The target is an HTH hxlR-type domain-containing protein.

Target sequence: MLELIADKWTALIFALLERQPTRFNELQRAIDGISHKVLTQTLRNLEQRGIVQRKITPTNPPAVEYSLSPLGITLIPLMAMLRQWAEEHMEEVEQARLVYGEKEEKIYG

Starting design, an 88-residue minibinder: SESARVSAVLFMGGVLIRLIEASDLSPDIKARLLAPLFKSLFEIFKDNPEMRKRVAEKADEIFKKQGFENHPAYKEVLEMKEEVEKEQ

All structures and outcomes here are computed predictions, and real binding may differ.

The first design makes the binder mutation V15N and ranks far lower than its parent, the starting design. V15, on helix 1, rests against the target's D7. Asparagine might seem a reasonable neighbour for an aspartate, but the model can no longer place the binder reliably, suggesting that valine's nonpolar bulk suits this spot better.

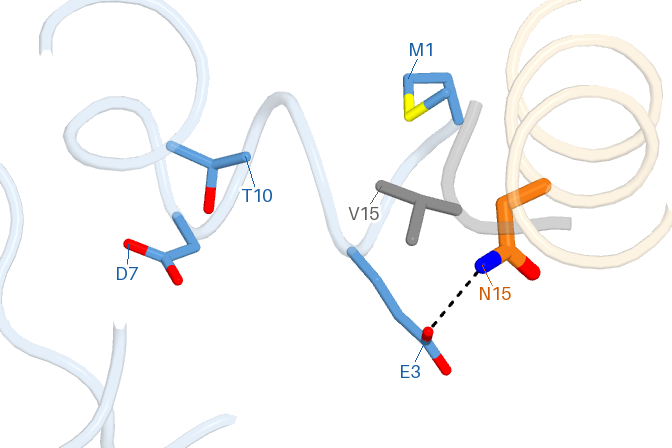
V15N with target M1, E3, D7 and T10; close-ups show the old side chain in gray, the new one in orange and target residues in blue. Each close-up shows one of several predicted models, with close polar atoms joined by dashes; the description keeps to bonds found in a majority of the models.

Together, G13N and L37D are predicted to impair binding severely. In the parent, G13 on helix 1 grazes the target's L78, while L37 on helix 2 sits against it. The mutant has no dependable binding pose. Putting polar and charged groups around a leucine is probably costly, though either mutation could be responsible.

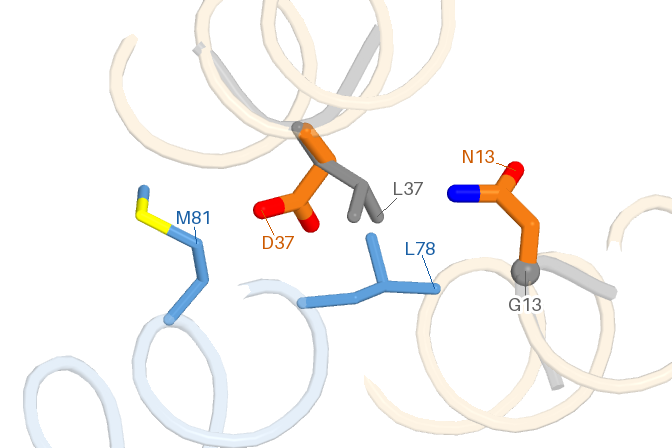
G13N and L37D, overlaid on the parent's pose, with target L78 and M81.

A design with S23N and L41F ranks lower. The binder's loop residue S23 touches the target's W85, a contact that asparagine does not hold. On helix 2, F41 meets target L78 just as leucine does, and binder S40 and I44 join it, while binder F11 loses target T10. The additions apparently fail to offset the losses, but the two mutations cannot be judged separately.

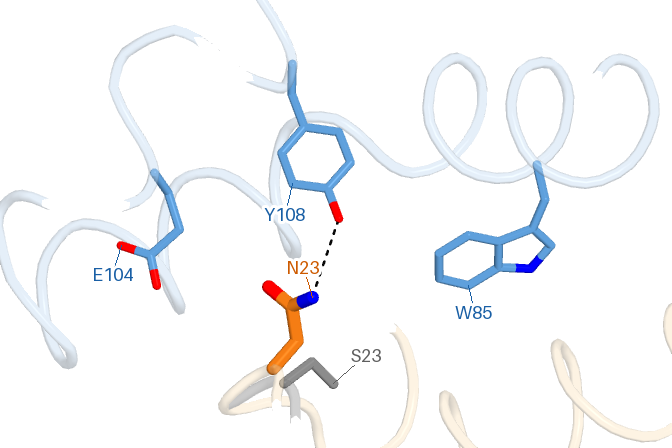
S23N with target W85, E104 and Y108.

Combining A8L with L33K is predicted to be strongly deleterious. The parent's A8 nestles against target I51 and L71, and its L33 lies against target W85. With both changed, the binder's placement becomes uncertain. Crowding at position 8 and a charge in a nonpolar contact at position 33 are both plausible causes.

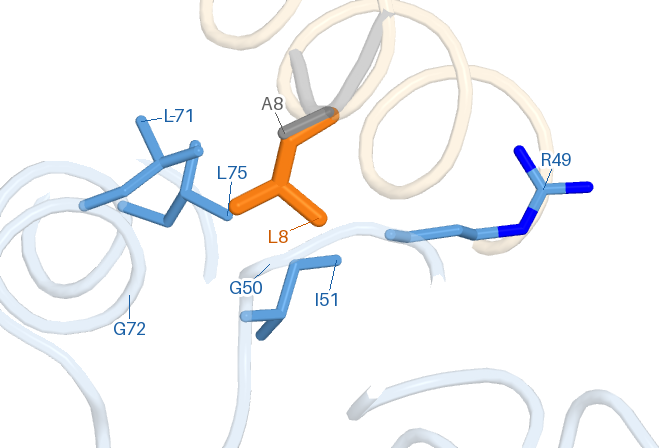
A8L, overlaid on the parent's pose, with target R49, G50, I51, L71, G72 and L75.

L33R on its own ranks far below the parent. Arginine can stack on a tryptophan ring, yet here the leucine contact with target W85 gives way to a complex the model cannot settle on. This part of helix 2 seems to need a compact hydrophobic side chain.

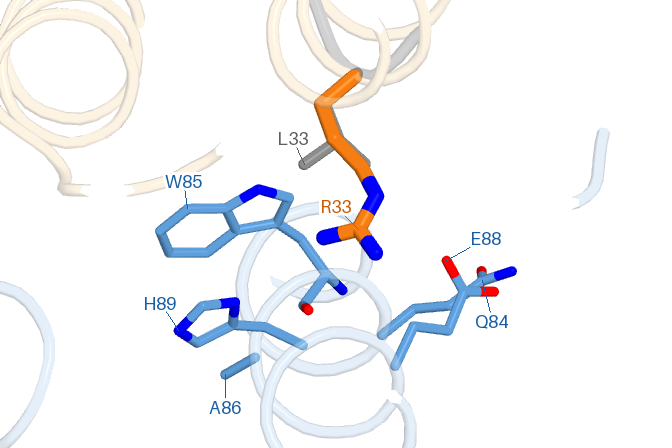
L33R, overlaid on the parent's pose, with target Q84, W85, A86, E88 and H89.

The pair A8M and R32Y is predicted to impair binding greatly. Methionine adds length where alanine fits against target I51 and L71, and tyrosine replaces an arginine that leans on target Y108. No reliable pose emerges to show which matters more.

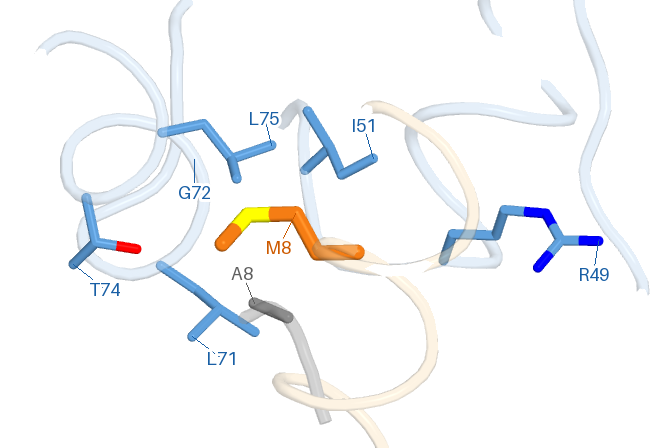
A8M with target R49, I51, L71, G72, T74 and L75.

The single mutation R32W ranks much lower. It replaces the flexible, charged side chain beside target Y108 with a large, rigid ring, and the docking becomes uncertain. Tryptophan may simply be too hard to accommodate here, even with an aromatic neighbour.

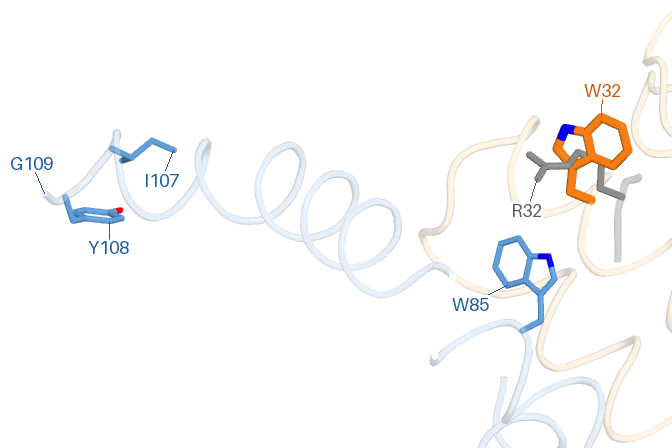
R32W with target W85, I107, Y108 and G109.

R5W plus P36V is predicted to be highly deleterious. In the parent, R5 on helix 1 lies along target L71, and P36 on helix 2 meets target M81. Both replacements are hydrophobic, like those partners, yet no convincing complex forms in the model. Shape may be the problem at either site.

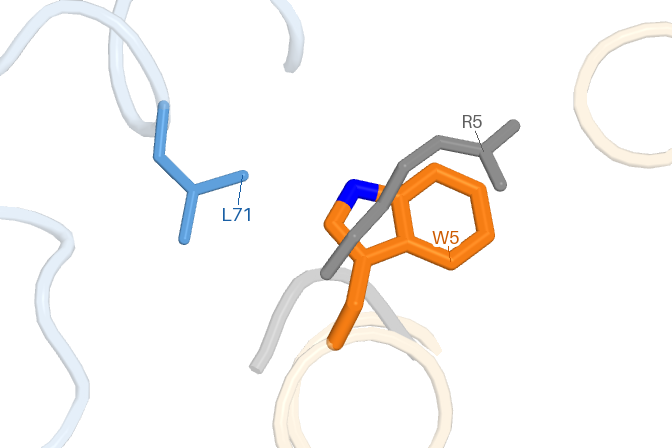
R5W, overlaid on the parent's pose, with target L71.

With R5F alone, the design again ranks far lower. Arginine can lay its carbon chain against target L71 while keeping its charged tip in water. Phenylalanine has neither that flexibility nor a polar end, which may explain why the binder loses its well-defined placement.

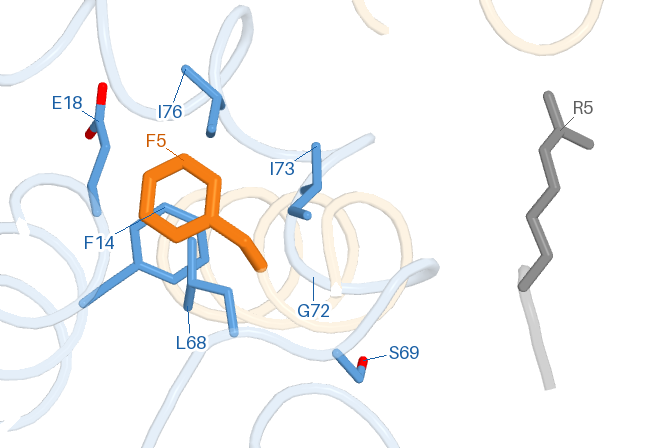
R5F, overlaid on the parent's pose, with target F14, E18, L68, S69, G72, I73 and I76.

R18S is predicted to impair binding sharply. From helix 1, R18 forms salt bridges with the target's E3 and D7. Serine is short and uncharged, so it can replace neither, and the lack of a trustworthy pose suggests that this charge pairing helps anchor the binder.

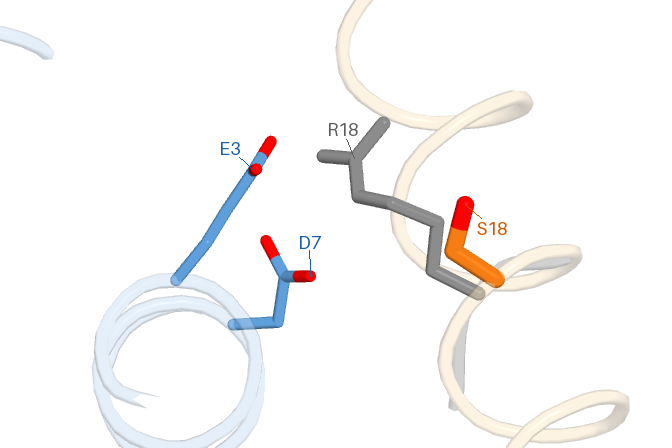
R18S, overlaid on the parent's pose, with target E3 and D7.

A8L, now by itself, ranks far lower. Swapping out the alanine beside target I51 and L71 is enough to unsettle the predicted complex without L33K. Every design with a larger residue here fares badly, consistent with a space that holds little more than a methyl group.

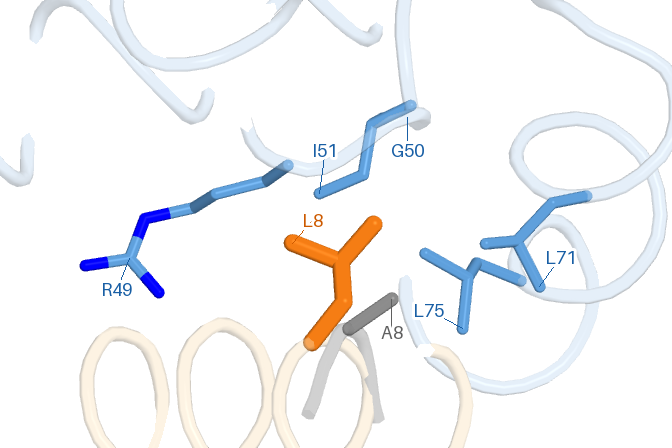
A8L, overlaid on the parent's pose, with target R49, G50, I51, L71 and L75.

The double mutation L16Y and P36Y is predicted to be deleterious. Binder L16 reaches target L78, M79 and L82, whereas Y16 misses L82. Position 36 shifts from target M81 to W85. Elsewhere, binder R32 gains target W85 and binder S40 gains target M81, but binder M12 and L25 lose target M79 and W85, respectively. The larger rings appear to rearrange the hydrophobic fit, with neither singled out as the cause.

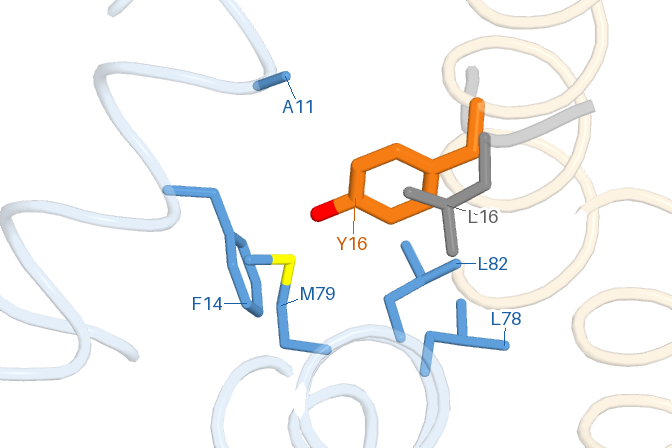
L16Y with target A11, F14, L78, M79 and L82.

S7D is predicted to improve binding. The binder's S7, on helix 1, only brushes target R49, while aspartate forms a salt bridge with it. The gain probably comes from turning a marginal contact into a charge pair with little added bulk. This design becomes the parent.

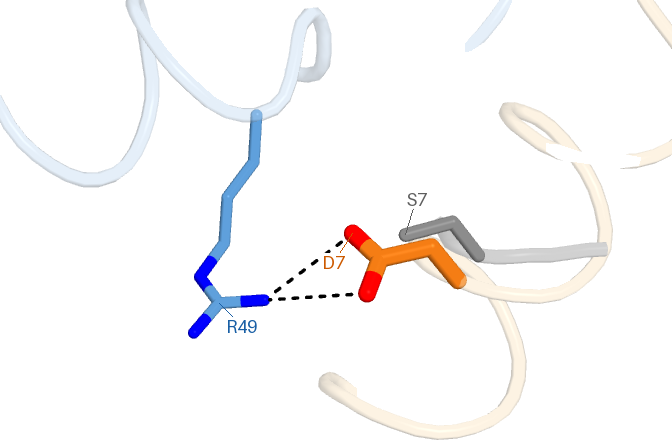
S7D with target R49.

Adding R32G and P36T is predicted to be neutral. In the new parent, R32 makes only glancing contact with target H89, and glycine has no lasting partner. Threonine touches target M81 more lightly than proline does. The arginine side chain thus looks dispensable in this background. Neither mutation is kept.

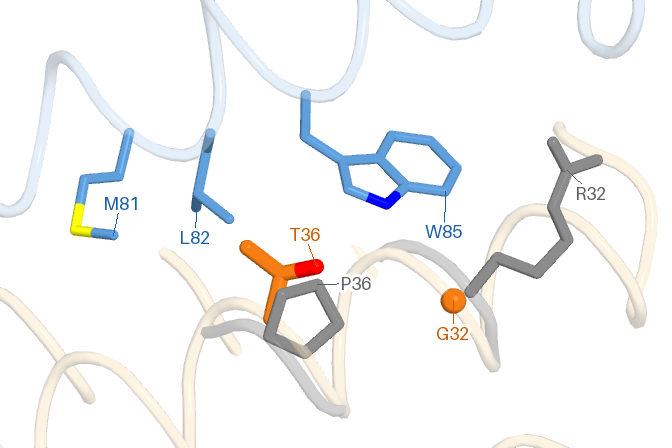
P36T and R32G with target M81, L82 and W85, the parent overlaid on the new pose.

The design carrying L25E and I44L ranks higher. In the binder's loop, L25 just reaches target A96, and E25 has no consistent target contact. On helix 2, L44 keeps isoleucine's contact with target L78. The contacts do not explain the gain: glutamate may suit an exposed loop, or leucine may suit the helix better. Both mutations join S7D in the new parent.

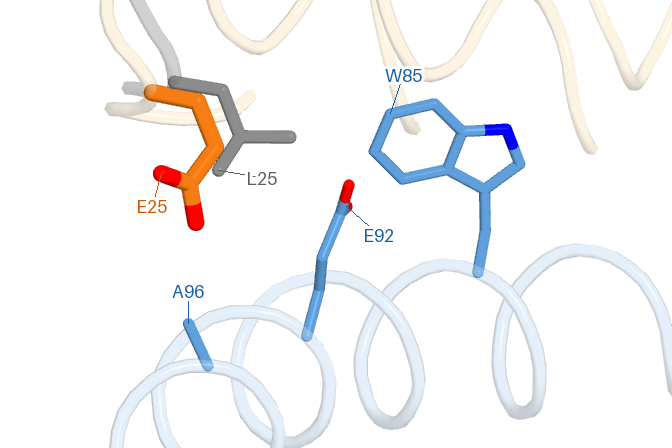
L25E with target W85, E92 and A96.

R5H ranks about level with this parent and is not carried forward. Histidine only skims target L71, so arginine's fuller contact appears unnecessary. Compared with the phenylalanine and tryptophan tried in the starting design, its ring is smaller and more polar, which may be why it is tolerated.

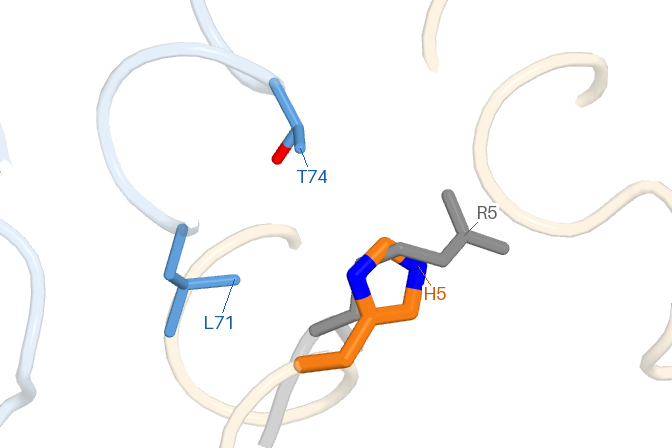
R5H with target L71 and T74.

P36T alone is predicted to be neutral. Threonine preserves the contact with target M81, and although binder I20 loses target L82, there is no evident net cost. The parent keeps its proline.

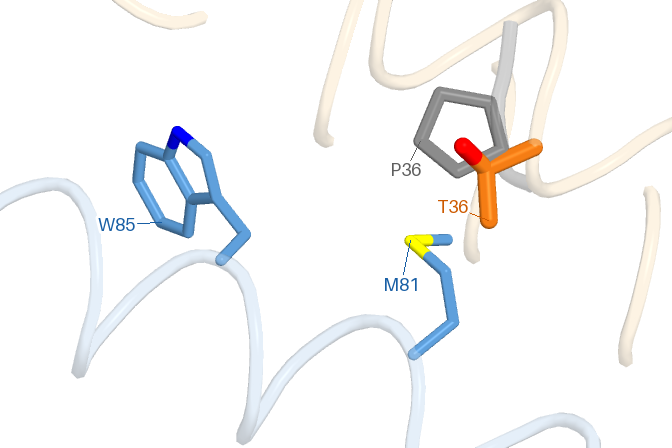
P36T with target M81 and W85.

Pairing P36T with F42T leaves the ranking essentially unchanged. Binder position 42 has no persistent target contact as either residue. T36 still meets target M81, now joined by binder L33 and L37, while binder I20 again loses target L82. These shifts seem to matter little overall, and the parent stays.

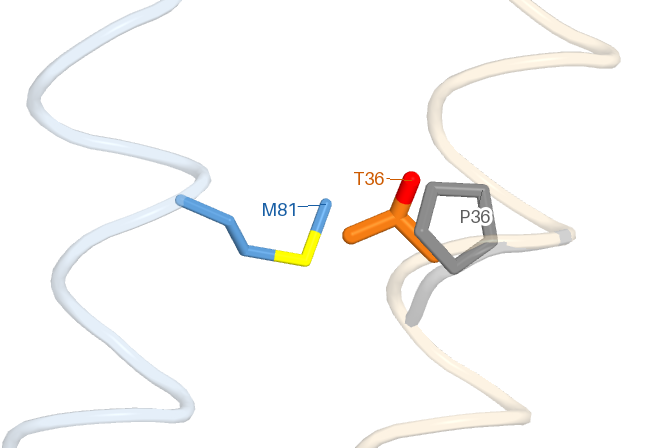
P36T with target M81, the parent overlaid on the new pose.

V9S is predicted to impair binding. On helix 1, V9 sits snugly against target L75, whereas serine makes only faint contact with L75 and L78. Binder L33 picks up target L82, but that apparently does not make up for a smaller, polar residue facing leucines. Valine is retained.

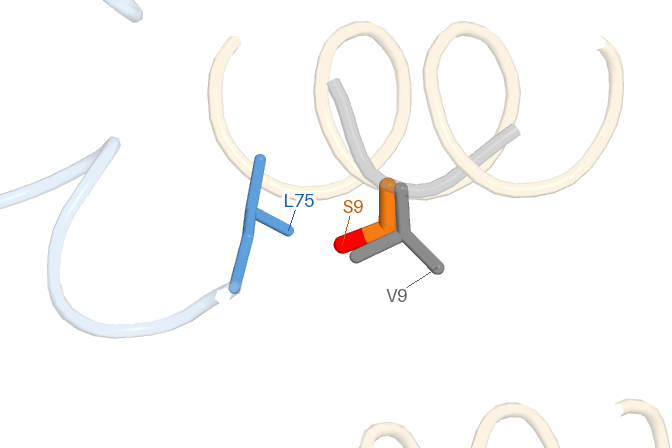
V9S with target L75.

The best design overall carries S7D, L25E and I44L. It ranks higher than the starting design, and its interface is predicted with confidence.

Final sequence: SESARVDAVLFMGGVLIRLIEASDESPDIKARLLAPLFKSLFELFKDNPEMRKRVAEKADEIFKKQGFENHPAYKEVLEMKEEVEKEQ

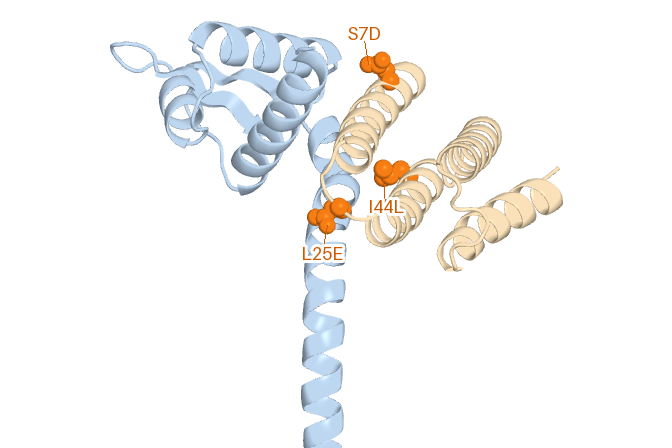
The final complex, with the target in pale blue, the binder in pale orange and the S7D, L25E and I44L side chains as orange spheres.

Against this target, the predictions favor a closely fitted hydrophobic face with complementary charges beside it. Binder helix 1 carries most of the interface. It wants a small residue at position 8, against target I51 and L71, and nonpolar side chains such as valine at 9 and 15, against target L75 and D7. Binder F11, M12 and L16 cover a surface that includes target T10, F14, I51, M79 and L82, and binder L19, I20 and A22 extend the contact, though none of these is tested alone. The favored charges are positive at binder position 18, facing the target's D7, and negative at binder position 7, facing the target's R49.

On helix 2, the predictions favor leucines at 33, against target W85, and at 37, 41 and 44, around target L78. Either proline or threonine serves at 36, beside target M81. The binder's L44 and its loop residue E25 are supported only as a pair.

The changes to avoid are extra bulk at binder position 8, large hydrophobic rings at 5 or 32, polar replacements at 9 or 15, a positive charge at 33 and the loss of R18. Aspartate at 37 and tyrosines at 16 and 36 also look unfavorable, though that evidence comes only from combined mutations.